# Mutating a nanobody against a nucleotidyl transferase domain protein

Our target is the polymerase nucleotidyl transferase domain-containing protein.

Target sequence: MPVRSLNSSVLKWPDKEAAVLSLLEWTKEIVKNRDDIVKVGYFGSYARGDWGVGSDLDIIVIVKKSEIPFDKRSAEWDTEGISVPVDLLVYTEEEYENMKTSNSGFCRAIEKEVEWIYPY

Starting nanobody, numbered sequentially along the chain: QVQLVESGGGLVQAGGSLRLSCGASGTIFRLMAMGWYRQASGKQRELVASINPFDTIEYADSVKGRFTISRDNAKNTVYLQMNSLKPEDTAVYYCKAERRTTHYTPDYWGQGTQVTVSS

This is the structural model for those sequences.
């Protein structure tokens, strides 16, 4: 059940700090179990401050290496502990560095607004 | 707005122990990096110990093995256990909190608590 029951169709959505805290706790758990995590951060509406009810938390994870194709990586990750819906991107370190070097529009947008929470 | 309140300071004989506490209010404590700094009379404030949200800890060389930093997230409190105290540990001890973001890192400081170690 959510933190509060929706008895009369009242919807309660976590604020930004609660969502970010759930991401922090999720990150602490994954880095305990893996040594290949390079970076974890969030971007998009939560990072810009224009989030609202129903907003997904856009998460980016950088790993050392991966043998899983990019478009299938997010399905390998359990994000159950995060308190809002999640859009997860998983890049290898090489892939992300190549994106930065190429100065893609997408990479510029991420770099402008991303909040890296790991490493601290 | 974050407020920090230190307690536990006082006068102690050399070789003795004290436990400092720092209670935090006004924001989500678990997102904060916490630290203890000290300032002896006429000297610059120096780092004593710090603990970040991922529980990574740093100590000044001068206190390593004698002091222990810990945090209790349920109580929004950071502690400094000070053992084997020496006269040179005499200082005002300050609690510091930091909420780091990629683009901005505000610092918050407590008012300080005096620790005096007599020979």
């Amino acid at each position: 059940m959510p933190v509060r029951s929706l008895n009369s169709s009242v919807l309660k959505w976590p604020d930004k700090e609660a969502a970010v805290l759930s991401l922090l706790e999720w990150t602490k758990e994954i880095v305990k179990n893996r040594d290949d995590i390079v970076k974890v951060g969030y971007f998009g509406s939560y990072a810009r401050g224009d989030w609202g009810v129903g907003s997904d938390l856009d998460i980016i994870v950088i790993v050392k290496k991966s043998e899983i194709p990019f478009d299938k990586r997010s399905a390998e990750w359990d994000t159950e502990g995060i308190s809002v819906p999640v859009d997860l991107l998983v890049y290898t370190e090489e892939e992300y560095e190549n994106m930065k070097t190429s100065n893609s529009g997408f990479c510029r947008a991420i770099e402008k607004e991303v909040e890296w929470i790991y490493p601290y | 707005q974050v407020q920090l309140v230190e307690s536990g300071g006082g006068l102690v004989q050399a070789g003795g122990s004290l436990r400092l506490s720092c209670g935090a209010s006004g924001t989500i404590f678990r997102l904060m990096a916490m630290g203890w700094y000290r300032q002896a009379s006429g000297k610059q404030r120096e780092l004593v110990a710090s603990i970040n949200p991922f529980d990574t800890i740093e100590y000044a060389d001068s206190v390593k093995g004698r002091f222990t930093i810990s945090r209790d997230n349920a109580k929004n409190t950071v502690y400094l256990q000070m053992n084997s105290l020496k006269p040179e540990d005499t200082a005002v001890y300050y609690c510091k909190a930091e909420r780091r973001t990629t683009h901005y890192t505000p610092d918050y400081w407590g008012q300080g608590t005096q620790v005096t170690v007599s020979s």

Nothing here comes from a measurement: every structure and every effect on binding is a computed prediction.

## 1. E98V+H103D

We begin with E98V+H103D, and the predicted consequence for complex formation is a loss. In the binder's CDR3, H103 hydrogen-bonds to the backbone of target K112 and V114. Aspartate finds no lasting contact, and neighboring T102 loses its bond to the target's W116 backbone. Position 98 only grazes target Y120 either way, so the likelier cause is a negative charge placed beside a glutamate-rich stretch. The starting design remains our best so far, the incumbent.

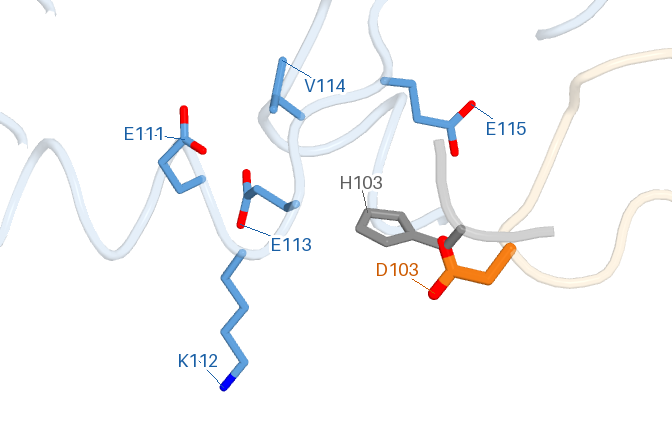
H103D near target E111 through E115, with the old side chain gray, the new one orange and target residues blue. Each close-up shows one of several predicted models, with close polar atoms joined by dashes; the text counts only contacts that most of the models share.

## 2. A33M+R99Y

Here A33M+R99Y sharply lowers predicted binding. In the incumbent, A33 of CDR1 rests against target Y120, and R99 of CDR3 forms a salt bridge with target E17. The variant cannot be placed reliably, so we have no new contacts to read. Crowding by methionine and loss of the positive charge are both plausible.

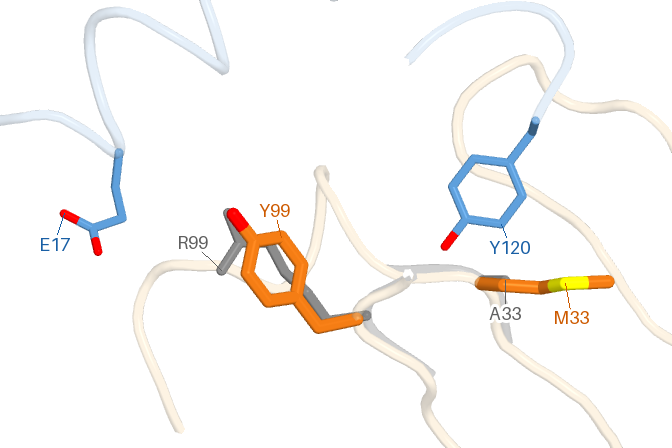
A33M+R99Y with target E17 and Y120.

## 3. A33N+E98Y

Looking at A33N+E98Y, the computed verdict on binding is strongly unfavorable. Both binder positions lie by target Y120, with A33 packed against it and E98 just brushing it. Both side chains grow, and no trustworthy complex emerges. Perhaps there is little spare room around that tyrosine.

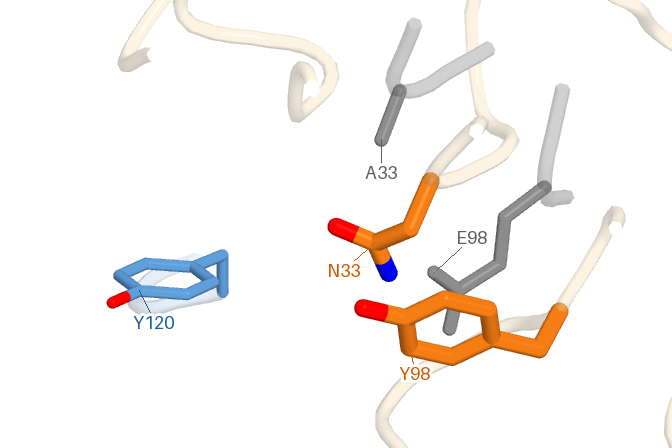
A33N+E98Y beside target Y120.

## 4. N52Y+H103N

Under N52Y+H103N, predicted affinity goes down steeply. The binder's N52, in CDR2, also leans on target Y120, while H103 bonds to the target backbone. A tyrosine may be too large for the first job and an asparagine too short for the second, but the variant's placement is too uncertain to tell.

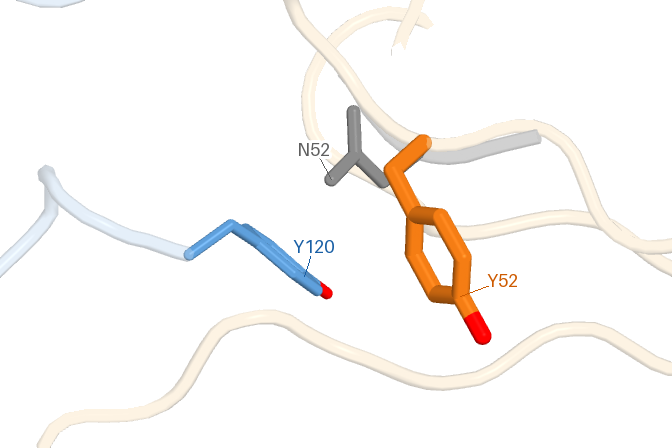
N52Y beside target Y120, with the variant laid onto the earlier design's pose.

## 5. F54W+T101A

In terms of predicted binding, F54W+T101A is a step backward from the incumbent. F54 of CDR2 nestles among target L24, T27, K28, I117, Y118 and Y120. Tryptophan keeps most of this, trading packing on I117 for a hydrogen bond to its backbone, while binder position 101 stays marginal.

Elsewhere, binder P53 comes away from target L24, and the backbones of R100 and T102 lose hydrogen bonds to target Y120 and E115. The larger ring may fit at its neighbors' expense.

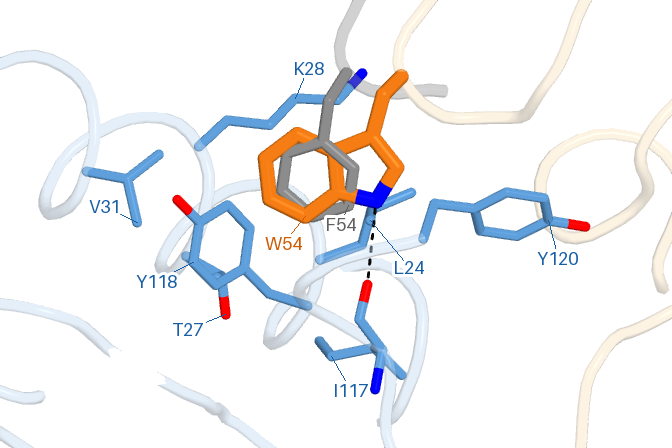
F54W among target L24, T27, K28, V31, I117, Y118 and Y120.

## 6. A33I+N52W

For A33I+N52W, the modelled consequence for complex formation is a large loss. Two compact binder residues that touch target Y120 become bulky, and the nanobody no longer has a convincing position. Hydrophobic side chains can pack well against tyrosine, but they need space that may be missing here.

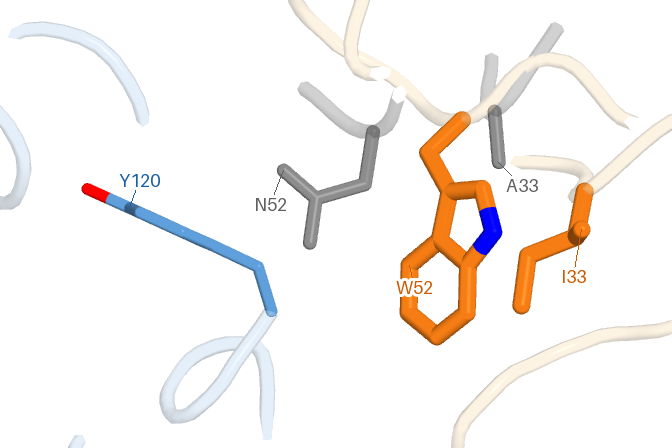
A33I+N52W around target Y120.

## 7. L31V+T102D

Here L31V+T102D lowers expected binding. Valine in CDR1 still reaches target V20, L21 and L24, as leucine does. Binder T102, however, hydrogen-bonds with target V114, E115 and W116, and aspartate replaces all this with a negative charge close to E115. Repulsion is a reasonable suspect.

Binder A33 gains a backbone hydrogen bond to target Y120, but R99 loses its salt bridge and R100 its bond to the Y120 backbone.

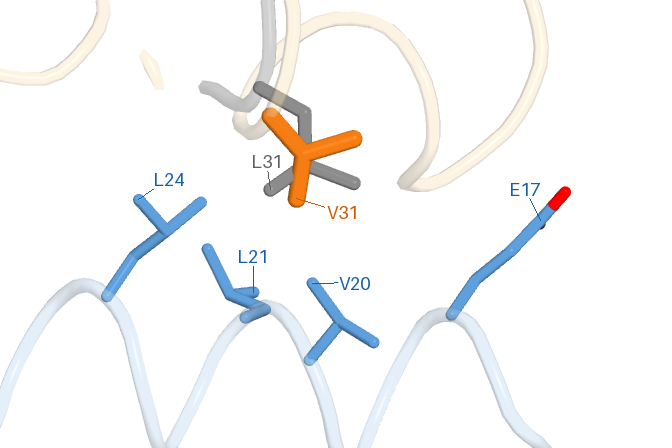
L31V with target E17, V20, L21 and L24.

## 8. A33F+R100K

Looking at A33F+R100K, the predicted binding verdict is heavily unfavorable. The incumbent's R100 both packs and hydrogen-bonds with target Y120, and the variant gives no dependable structure for comparison. Lysine preserves the charge, whereas phenylalanine adds a whole ring at binder position 33. That suggests crowding again, though we cannot separate the two mutations.

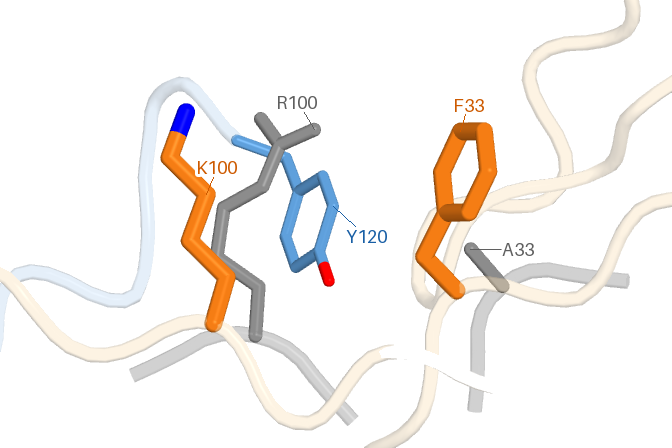
A33F+R100K next to target Y120.

## 9. D55E+R99H

Under D55E+R99H, computed affinity goes down. Histidine is shorter than arginine and mostly neutral, and the salt bridge from binder position 99 to target E17 disappears. In CDR2, position 55 gives up its faint contact with target K28, and binder T102 stops packing against target E115. The missing charge pair is the simplest explanation.

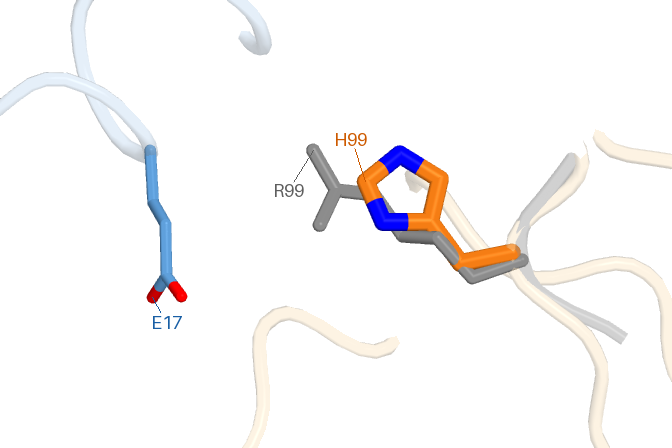
R99H with target E17.

## 10. R30Y+L31Y

In terms of modelled binding, R30Y+L31Y is a long step backward. These CDR1 residues lie along a target helix, R30 against L21, and L31 against V20, L21 and L24. With two tyrosines, no credible binding arrangement is found. That surface may suit flexible aliphatic chains better than broad rings with polar tips.

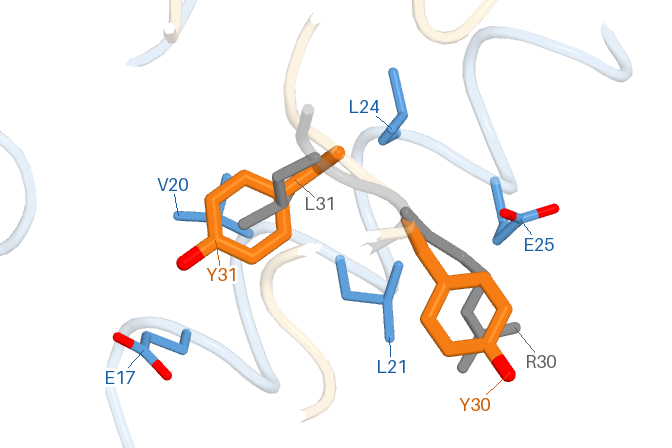
R30Y+L31Y with target E17, V20, L21, L24 and E25.

## 11. N52D+P106L

For N52D+P106L, the predicted consequence for complex formation is a gain. Aspartate is about the size of asparagine and keeps the packing against target Y120. Binder E98 gains a hydrogen bond to that tyrosine, while R100 loses its hydrogen bonds to it.

Position 106 in CDR3 has no persistent target contact either way, although removing a proline could change the loop's shape. The contacts do not settle which mutation helps. We carry both forward in the new incumbent.

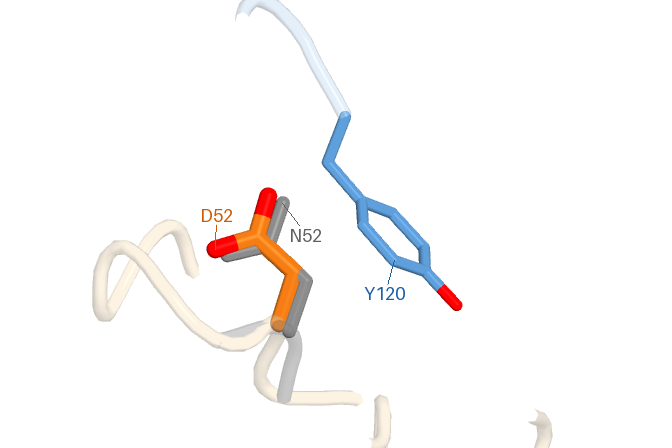
N52D beside target Y120.

## 12. R30Q+T101G

Here R30Q+T101G raises predicted binding. Glutamine lies against target L21 as arginine does, and glycine, like threonine, only skims target E115. The differences appear nearby: binder I28 regains packing on target L21, and T102 regains its hydrogen bond to the target's V114 backbone, while binder E98 loses a backbone bond to Y120.

Glycine may let CDR3 settle, or glutamine may ease CDR1 against the helix. Both mutations join the incumbent.

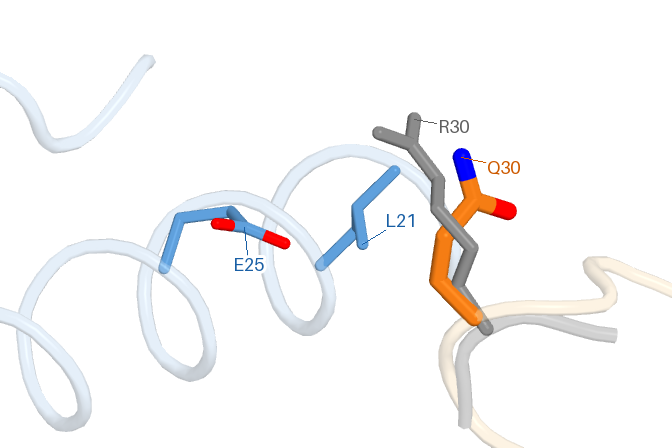
R30Q with target L21 and E25.

## 13. T102K+H103M

Looking at T102K+H103M, the computed binding verdict is unfavorable. Lysine bonds to the backbone of target E111 and lies along E113 and E115, keeping the main-chain bond to E115. But threonine's bonds to the target backbone at V114 and W116 are gone, and complementary charge apparently does not make up for them. Binder H103 is already peripheral in this incumbent, and methionine makes no stable contact.

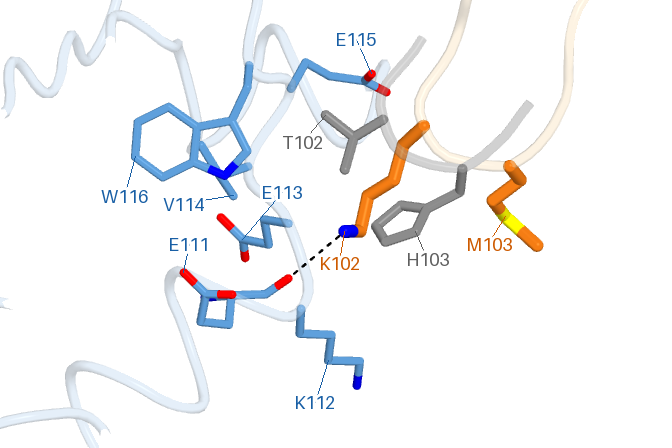
T102K+H103M along target E111 through W116.

## 14. Q30T+R100G

Under Q30T+R100G, expected affinity goes down a long way. Threonine still meets target L21, but glycine gives up nearly all of R100's contact with target Y120. Binder E98 now bonds to Y120 through its backbone instead of its side chain, I28 leaves target L21, and T102 loses its bond to target V114. The arginine may both cover the tyrosine and help organize CDR3.

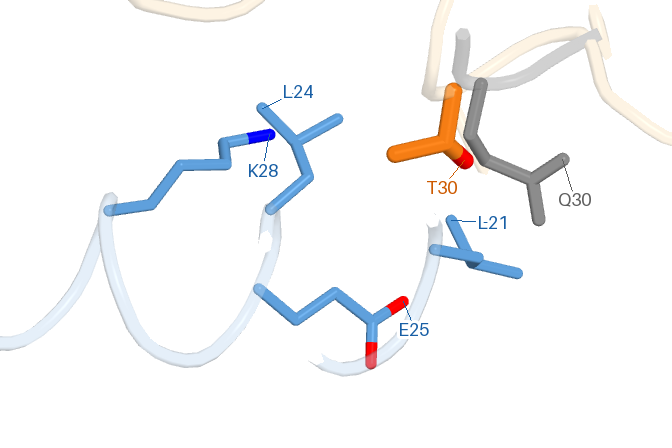
Q30T with target L21, L24, E25 and K28.

## 15. L31F+Y104T

In terms of predicted binding, L31F+Y104T falls behind the incumbent. Phenylalanine touches the same target residues as leucine, V20, L21 and L24, yet binder P53 loses its packing on L24. In CDR3, position 104 loses a glancing contact with target E115. The new ring may displace P53, although these small changes explain the result only partly.

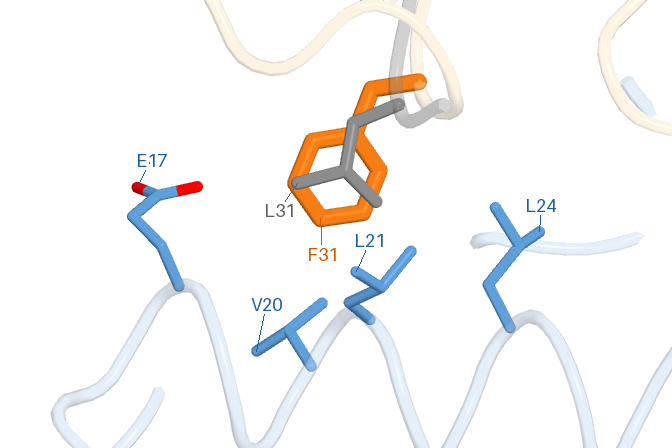
L31F with target E17, V20, L21 and L24.

## 16. D52E+R100P

For D52E+R100P, the computed consequence for complex formation is a severe loss. Both incumbent residues press against target Y120, and the variant has no reliable docking position. Glutamate lengthens a side chain in what may be a tight space, while proline removes arginine's reach and constrains the backbone. Either could be responsible.

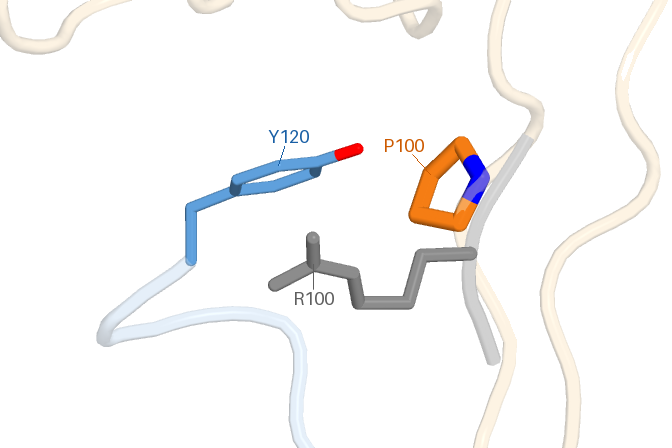
R100P beside target Y120, with the variant laid onto the earlier design's pose.

## 17. F54L+G101F

Here F54L+G101F lowers modelled binding. Leucine keeps target L24, K28 and Y118 and picks up Y120, but no longer reaches target T27 or I117. Binder F101 and L31 gain packing on target E115 and E17 respectively, while I28 loses target L21 and E98 loses its hydrogen bond to Y120. A less well filled site at 54, or a stiffer loop at 101, may outweigh the additions.

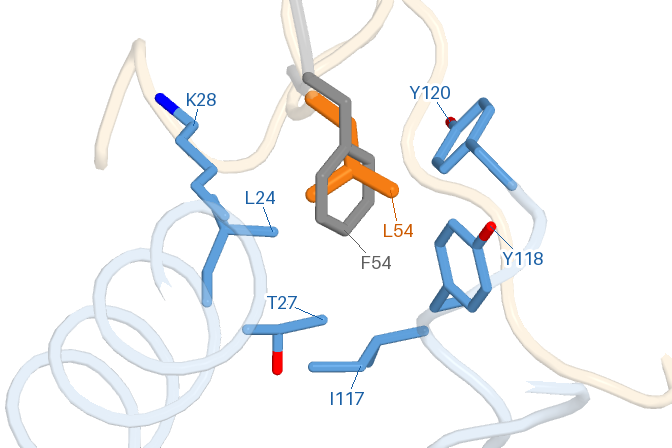
F54L among target L24, T27, K28, I117, Y118 and Y120.

## 18. T102Y+Y104D

Looking at T102Y+Y104D, the predicted binding verdict is unfavorable. Tyrosine reaches out to target A47, R48 and E113 and retains the main-chain bond to E115, but forfeits threonine's bonds to V114 and W116. Binder D104 loses the light touch that Y104 has on target E115, while R100 recovers a bond to the target's Y120 backbone. Once more, new contacts seem a poor exchange for threonine's hydroxyl, and the incumbent stays.

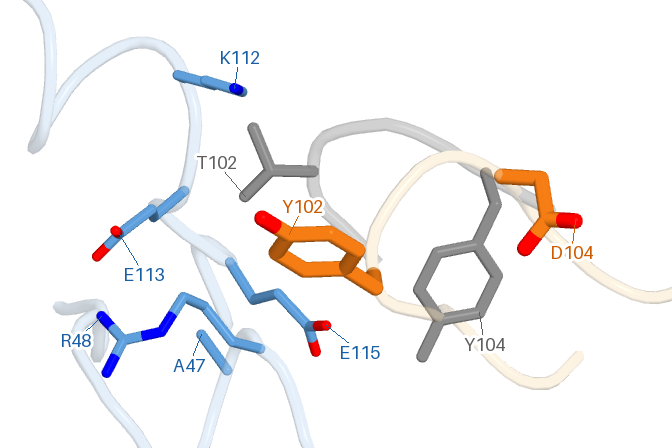
T102Y+Y104D with target A47, R48, K112, E113 and E115, with the old binder laid onto the new pose.

## The resulting design and what the target favors

The best design overall is variant 12, carrying R30Q+N52D+T101G+P106L. It is predicted to bind far better than the starting nanobody, with moderate confidence in the modelled interface.

Final sequence: QVQLVESGGGLVQAGGSLRLSCGASGTIFQLMAMGWYRQASGKQRELVASIDPFDTIEYADSVKGRFTISRDNAKNTVYLQMNSLKPEDTAVYYCKAERRGTHYTLDYWGQGTQVTVSS

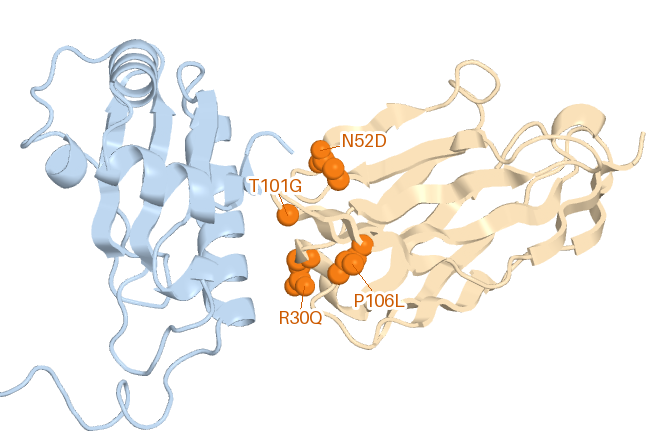
The whole final complex, with the target pale blue, the binder pale orange and side chains that differ from the start as orange spheres.

So what does this target want? Every variant changes two residues, so our preferences for single positions are inferences. Along the target helix, the predictions favor hydrophobic packing from binder I28, L31 and P53, with Q30 alongside and F54 spanning from the helix to target I117 and Y118. Charge pairs flank this patch: binder R99 with target E17, and binder D55 with target K28.

Around target Y120, they favor a tiny A33, a compact D52, a hydrogen bond from E98 and the long side chain of R100. Against target V114 to W116, they favor the binder's small, hydrogen-bonding T102. Binder G101 and L106 belong to the favored pairs but make little or no contact, so any benefit is probably indirect.

The predictions argue against enlarging binder positions 33 or 52, resizing L31 or F54, giving up either arginine at 99 and 100, and putting a charge or a ring at 102. They favor keeping the close-fitting core and making modest changes around it.